# Nanobody substitutions at an arginine-bearing loop of glutaredoxin

An arginine stands out at this site on the target, glutaredoxin. It sits in a loop, alongside a short strand and a largely hydrophobic helical patch. The binder is a nanobody, numbered sequentially along its chain rather than by an antibody scheme. All structures and outcomes here are computed predictions, not measurements.

Target sequence: MAGRLDRTIRHADFAPMAKIEMYTQPWCPYCDRARALLTRKGAAFEEKEAPNGSALRKEAQERSGRTSVPQIFIDGASIGGSDELAALDRAGKLDALLVG

Starting nanobody: QVQLVESGGGMVQPGGSLRLSCAASGFTFSYMAMSWVRRAPGKGPEWVSSIIGIGDLALYADSVKGRFTISRDNAKNTLYLQMNSLKPEDTALYYCAKGGGRVSDLYTDWGQGTQVTVSS

Structure prediction before any mutation:
């Protein structure tokens, strides 16, 4: 009775979706804007709280080339911060990137 | 280690053109946003342009829009800046920087720069 339907987990694993990571800190209006934009798009993202001096802040700096937050990555590619994410959206290019 | 090496600077007359190059190593270039930043004599750093690899988005300072073109060759790990219609106010040391964004002071990785001088 075991059939091909028992492989539905593997078929769902093939659905394309972008992995989104955001480095943030408390009390960060640009972080709030980036969050709001991604939330409005219905996009899931991993948030990494990276206060100054933390190991995660150093990681963000190494991966992005910038000292500031937010720093956003889509499928490992460095987007930049809130302004760059908004610029992608204004250019009509963000939706396609979020699907992967 | 991240290495960024700029070249292609020189002396040109107003209205002339130059093409700057930046050879990059030590990171995955194709996934990295990249920027050009310049420092004129006696002034702080000024953001010129950024290119985001994913989505093919290029951004420019208002002072260079329509005259400068940022591009990249991911197969050669090289960033370019084509500078046309050069003006004396474009005279500066031009740096390649790892990372995107318009705020110039926050880059962690910079090249040594290449000098552009626009003078009659």
């Amino acid at each position: 009775m075991a059939g091909r339907l028992d492989r539905t987990i593997r078929h769902a694993d093939f659905a394309p979706m972008a992995k989104i990571e955001m480095y943030t800190q408390p009390w960060c209006p640009y972080c709030d804007r980036a969050r709001a934009l991604l939330t409005r798009k219905g996009a899931a993202f991993e948030e990494k709280e990276a206060p100054n001096g933390s190991a995660l802040r150093k990681e963000a700096q190494e991966r992005s080339g910038r000292t500031s937050v937010p720093q956003i990555f889509i499928d490992g590619a460095s987007i930049g911060g809130s302004d760059e994410l908004a610029a992608l959206d204004r250019a009509g290019k963000l939706d396609a990137l979020l699907v992967g | 280690q991240v290495q960024l090496v700029e070249s292609g600077g020189g002396m040109v007359q107003p209205g002339g053109s130059l093409r700057l190059s930046c050879a990059a190593s030590g990171f995955t270039f194709s996934y990295m946003a990249m920027s050009w930043v310049r420092r004129a004599p006696g002034k702080g750093p000024e953001w010129v342009s950024s290119i985001i690899g994913i989505g093919d988005l290029a951004l420019y300072a208002d002072s260079v829009k329509g005259r400068f073109t940022i591009s990249r060759d991911n197969a050669k790990n090289t960033l370019y800046l084509q500078m046309n219609s050069l003006k004396p106010e474009d005279t500066a040391l031009y740096y390649c920087a790892k990372g995107g964004g318009r705020v110039s002071d926050l880059y962690t990785d910079w090249g040594q720069g290449t000098q552009v001088t626009v003078s009659s």

Of the binder's three recognition loops, CDR1 pairs with the target strand at Ser78, CDR2 covers the patch around target Ala87 and Leu88, and CDR3 follows the loop carrying target Arg66. Each step alters the binder and is compared with the parent, the best design so far.

## Step 1: p.Met32Tyr + p.Val103Pro

Met32 in CDR1 rests against target Arg63 and Ser64, while the backbone of Val103 in CDR3 hydrogen-bonds to target Arg66. The pair ranks far lower. No reliable pose emerges; tyrosine's bulk or proline's backbone constraint could be responsible.

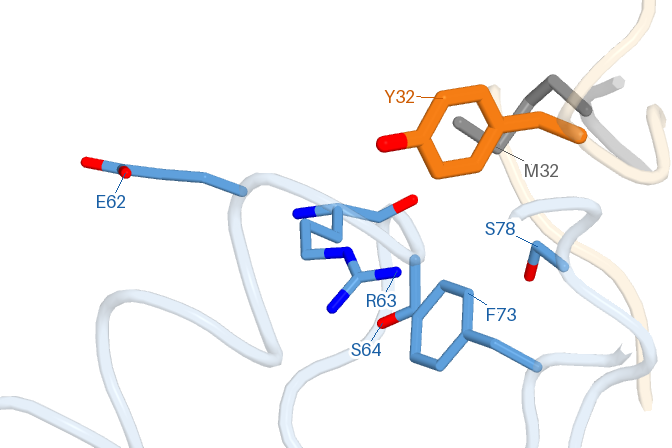
p.Met32Tyr overlaid on the parent's pose, with the old side chain gray, the new one orange, and target residues including Arg63 and Ser64 blue. Here and below, any dashes link polar atoms that lie close in one sampled model; the text goes by what most predictions agree on, which may be fewer bonds.

## Step 2: p.Tyr31Leu + p.Leu106Asp

Tyr31 in CDR1 touches target Ala77 and pairs backbones with Ser78; Leu106 in CDR3 pairs backbones with target Thr67. The result is a large predicted gain, and this variant becomes the parent.

Binder Leu31 keeps the tyrosine's contacts. Asp106 retains its backbone pairing and adds a salt bridge to target Arg66 and hydrogen bonds to Ser68. A short carboxylate suits this polar, positively charged loop and plausibly explains the gain, although neither substitution is tested alone.

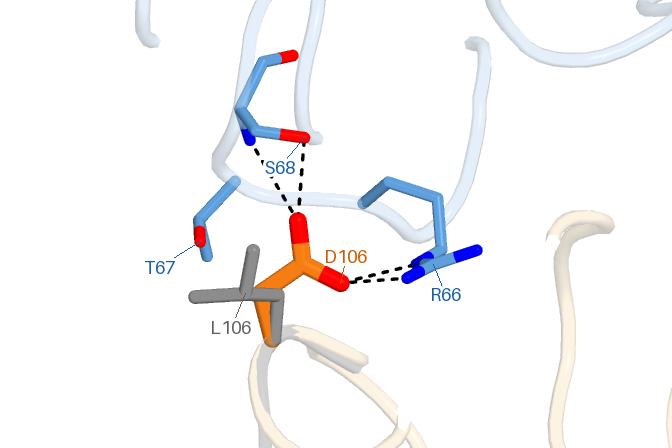
p.Leu106Asp beside target Arg66, Thr67 and Ser68.

## Step 3: p.Gly100Gln

The backbone of Gly100 in CDR3 hydrogen-bonds to target Arg66. Glutamine comes out far behind in the prediction. The complex cannot be placed with confidence, perhaps because so long a side chain lacks room.

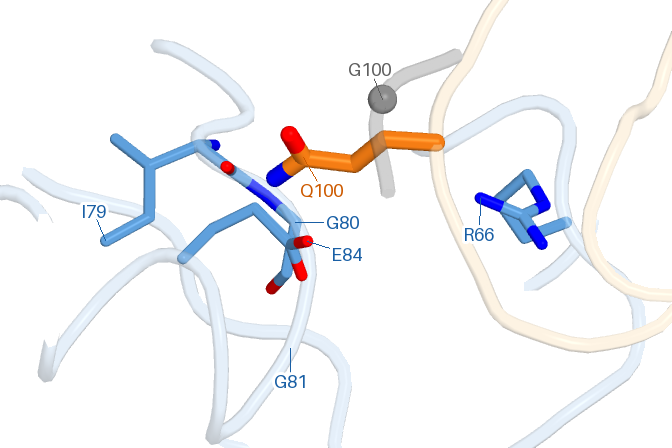
p.Gly100Gln overlaid on the parent's pose, near target Arg66, Ile79 and Glu84.

## Step 4: p.Gly99Arg

Gly99 in CDR3 only grazes target Ser64, Gly65 and Arg66. Arginine brings a large predicted loss. Without a dependable pose, crowding against the target loop is only a possible explanation.

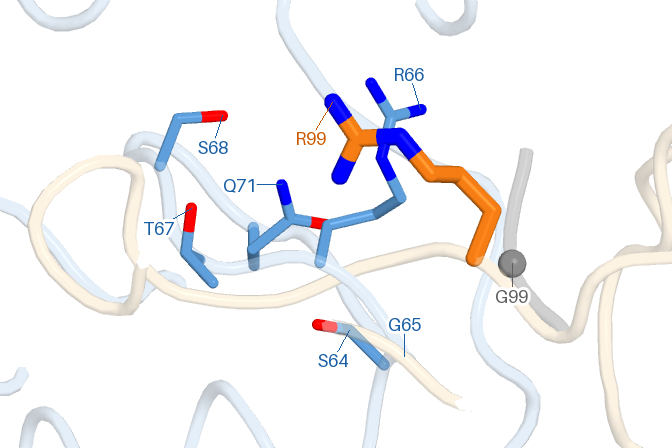
p.Gly99Arg overlaid on the parent's pose, along target Ser64 through Ser68.

## Step 5: p.Leu59Arg

Leu59 in CDR2 lies against target Ala87. The variant ranks lower. Arg59 forms a salt bridge with target Glu84, but neighboring CDR2 residues lose contacts with target Ile74 and Lys93. The new charge pair apparently fails to repay that disturbance.

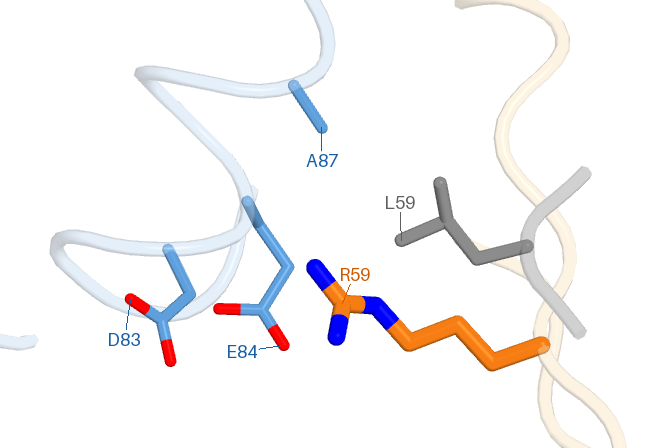
p.Leu59Arg with target Asp83, Glu84 and Ala87.

## Step 6: p.Gly101Tyr

Gly101 in CDR3 makes marginal contact with target Arg66 and Glu84. With tyrosine, the design falls far behind in the prediction. Its placement is uncertain; the loop may need glycine's small size or flexibility here.

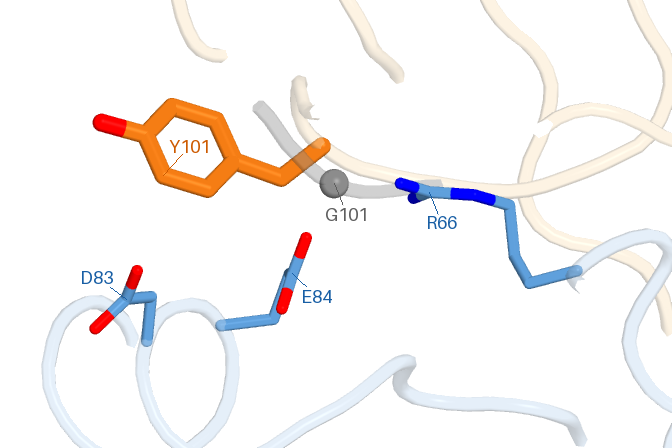
p.Gly101Tyr near target Arg66, Asp83 and Glu84.

## Step 7: p.Gly99Thr

Threonine replaces binder Gly99, which skims target Ser64 through Arg66. The predicted loss is large. Thr99 hydrogen-bonds to the target's Ser64 backbone and touches Gly65 and Arg66, while binder Lys98 loses its packing against Gly65. The added contacts do not explain the drop; strain in CDR3 might.

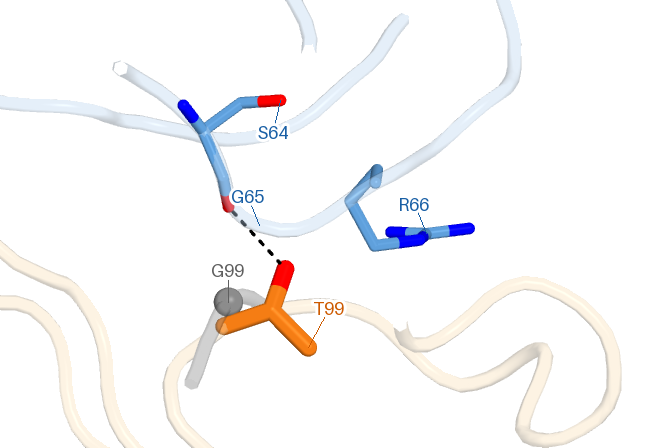
p.Gly99Thr beside target Ser64, Gly65 and Arg66.

## Step 8: p.Leu57Phe

Leu57 in CDR2 sits against target Ala87, Leu88 and Lys93. Phenylalanine ranks higher and is carried forward. Its ring covers target Ala87, Leu88 and now Ala91, suggesting that a broader nonpolar face fits this helical patch better. Elsewhere, binder Leu31 picks up target Gly76.

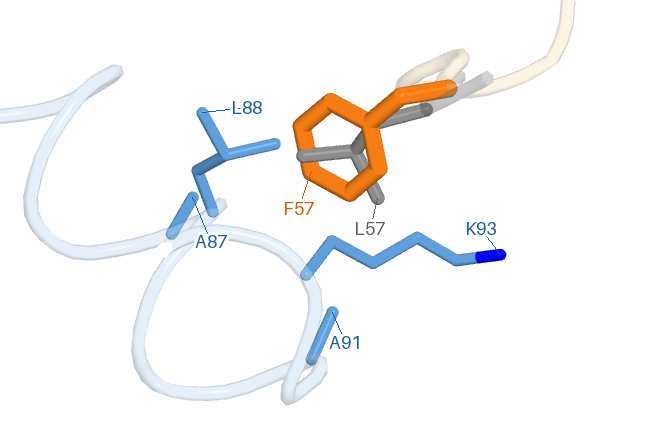
p.Leu57Phe with target Ala87, Leu88, Ala91 and Lys93.

## Step 9: p.Gly99Leu

In this parent, binder Gly99 just brushes target Ser64 and Gly65. Leucine ranks far lower and yields no trustworthy pose. Charged, polar and nonpolar replacements have all lost, pointing to a need for glycine's compactness or backbone freedom.

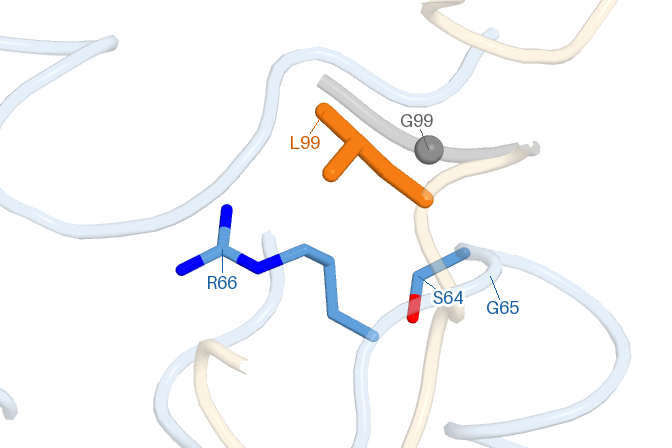
p.Gly99Leu overlaid on the parent's pose, beside target Ser64, Gly65 and Arg66.

## Step 10: p.Gly101Glu

Glutamate replaces binder Gly101, which scarcely contacts target Arg66 and Glu84. A large predicted loss follows. Glu101 makes a salt bridge with target Arg66 and hydrogen bonds to Ser68 and Gln71, but approaches the like-charged Glu84. Binder Asp106 also loses its backbone pairing with target Thr67. Loop distortion and repulsion probably outweigh the new bonds.

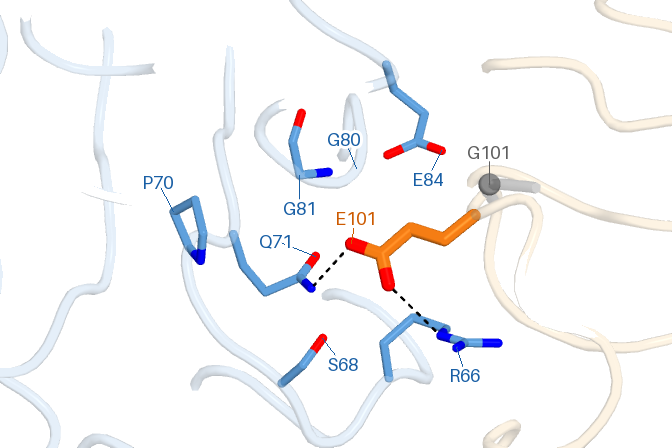
p.Gly101Glu among target Arg66, Ser68, Gln71 and Glu84.

## Step 11: p.Met32Phe

Binder Met32 leans on target Arg63 and Ser64. Phenylalanine comes out behind in the prediction. The ring additionally reaches target Glu62, but binder Lys98 loses its hydrogen bond to that residue's backbone. Flexible methionine may fit better than a rigid ring, consistent with the earlier tyrosine-containing pair.

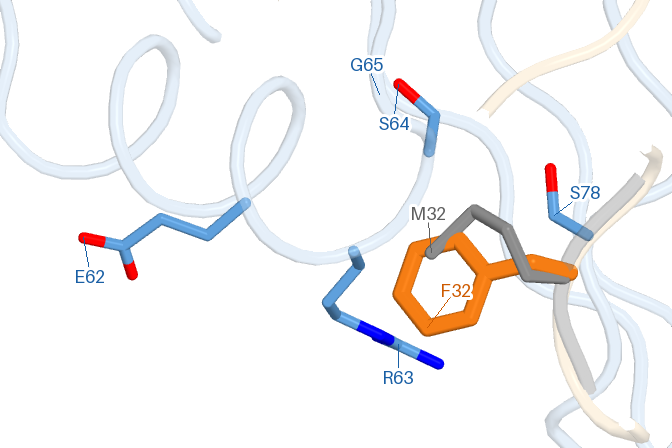
p.Met32Phe near target Glu62, Arg63 and Ser64.

## Step 12: p.Lys98Thr + p.Gly101Tyr

In CDR3, Lys98 bonds to the target's Glu62 backbone and touches Gly65, while Gly101 lightly contacts target Arg66 and Glu84. Together the substitutions rank far lower. Thr98 hardly reaches the target, Tyr101 meets target Glu84, and binder Asp106 loses its backbone pairing with target Thr67. Tyr101 already loses heavily alone, so the cost of removing lysine is unclear.

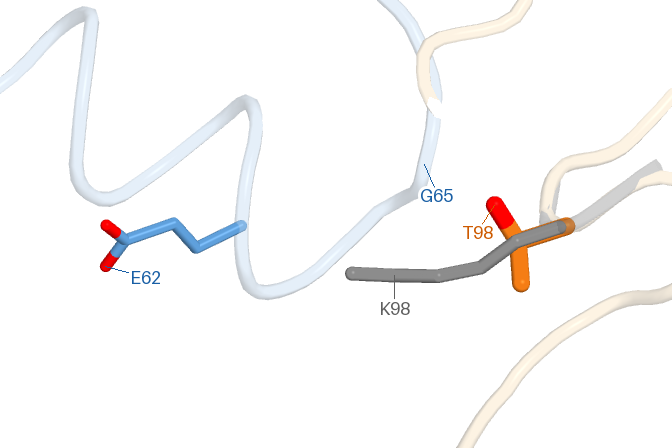
p.Lys98Thr with target Glu62 and Gly65.

## Step 13: p.Leu31Phe + p.Leu59Val

Binder Leu31 contacts target Gly76 and Ala77 and pairs with Ser78; binder Leu59 now only grazes target Ala87. This combination produces a large predicted loss. Phe31 keeps the backbone pairing but loses the packing, while Val59 remains peripheral. That suggests position 31, without isolating it.

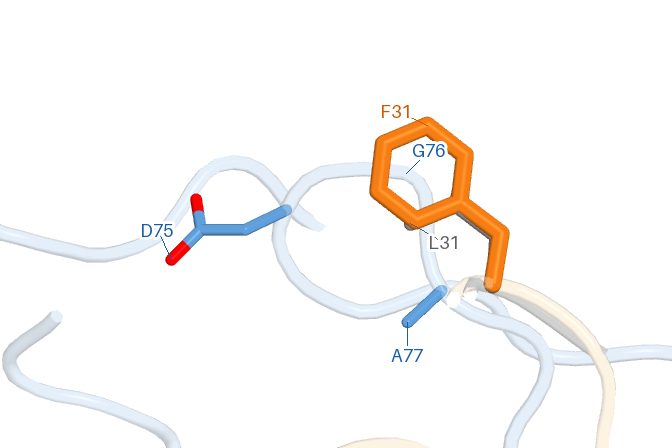
p.Leu31Phe beside target Asp75, Gly76 and Ala77.

## Step 14: p.Phe57Leu + p.Val103Glu

Binder Phe57 covers target Ala87, Leu88 and Ala91, and binder Val103 touches target Arg66. The ranking is essentially unchanged, so the parent stays. Leu57 gives up target Ala91, and Glu103 bonds to target Arg66 through its backbone, without a salt bridge. Glutamate may offset the loss of the ring, but is not tested alone.

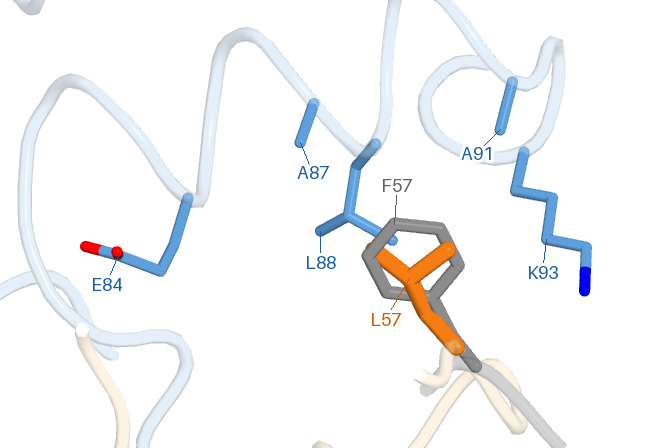
p.Phe57Leu with target Ala87, Leu88 and Ala91.

## Step 15: p.Gly100Thr

Threonine replaces binder Gly100, whose backbone bonds to target Arg66. It comes out ahead in the prediction and joins the parent. The same bond persists, while binder Arg102 loses one to target Glu84, so contacts do not explain the gain. A compact, branched side chain may steady the loop where the longer glutamine cannot fit.

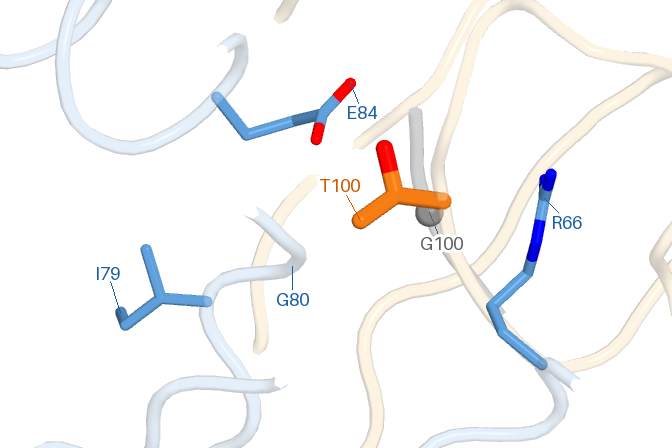
p.Gly100Thr near target Arg66, Ile79, Gly80 and Glu84.

## Step 16: p.Thr100Asp + p.Tyr107Gln

Both CDR3 residues engage target Arg66, Thr100 through its backbone and Tyr107 through packing. The variant ranks far lower. No convincing pose results; an acid near target Glu84, removal of the aromatic ring, or both could be to blame.

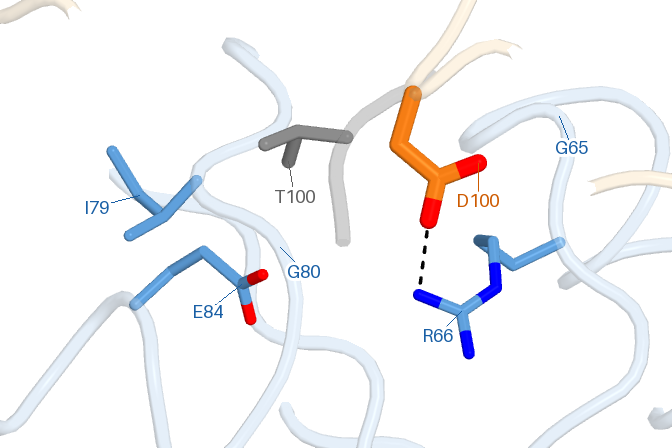
p.Thr100Asp near target Arg66, Ile79 and Glu84.

## Step 17: p.Ala33Tyr

Ala33 in CDR1 has only glancing contact with target Ser78. Tyrosine incurs a large predicted loss. It packs against target Ile79 with no contacts lost elsewhere, leaving the drop unexplained, though its bulk may strain the fit.

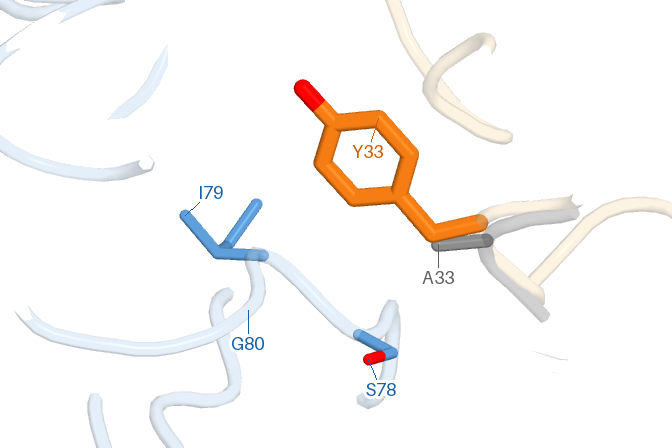
p.Ala33Tyr beside target Ser78, Ile79 and Gly80.

## The resulting design

The best design is the step 15 variant, carrying p.Tyr31Leu + p.Leu57Phe + p.Gly100Thr + p.Leu106Asp. It ranks far higher than the start, and its interface is predicted with confidence.

Final nanobody: QVQLVESGGGMVQPGGSLRLSCAASGFTFSLMAMSWVRRAPGKGPEWVSSIIGIGDFALYADSVKGRFTISRDNAKNTLYLQMNSLKPEDTALYYCAKGTGRVSDDYTDWGQGTQVTVSS

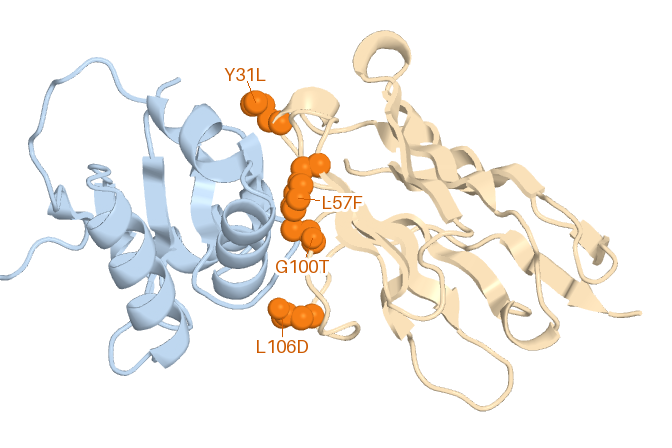
The whole final complex, with the target pale blue, the binder pale orange, and side chains that differ from the start as orange spheres.

## What this target wants from a binder

The predictions favor a CDR3 that follows the target loop from Gly65 to Ser68. Binder Asp106 supplies a short acid for target Arg66 and its polar neighbors, and binder Tyr107 packs against the same arginine. Binder positions 100, 101, 103 and 108 hold the loop through backbone hydrogen bonds, while Lys98 reaches the target's Glu62 backbone. Of the residues tried, glycine is preferred at binder positions 99 and 101, and threonine at 100.

Elsewhere, the predictions favor nonpolar side chains of matching shape: binder Phe57 on the helical patch, supported by Ile52, Ile54 and Leu59, with Leu31 beside the target strand and flexible Met32 against target Arg63 and Ser64.

They disfavor replacing binder Gly99 or Gly101, or placing glutamine at 100, aromatic rings at 32 or 33, or arginine at 59. An added salt bridge can accompany a predicted loss when existing packing or backbone pairing gives way.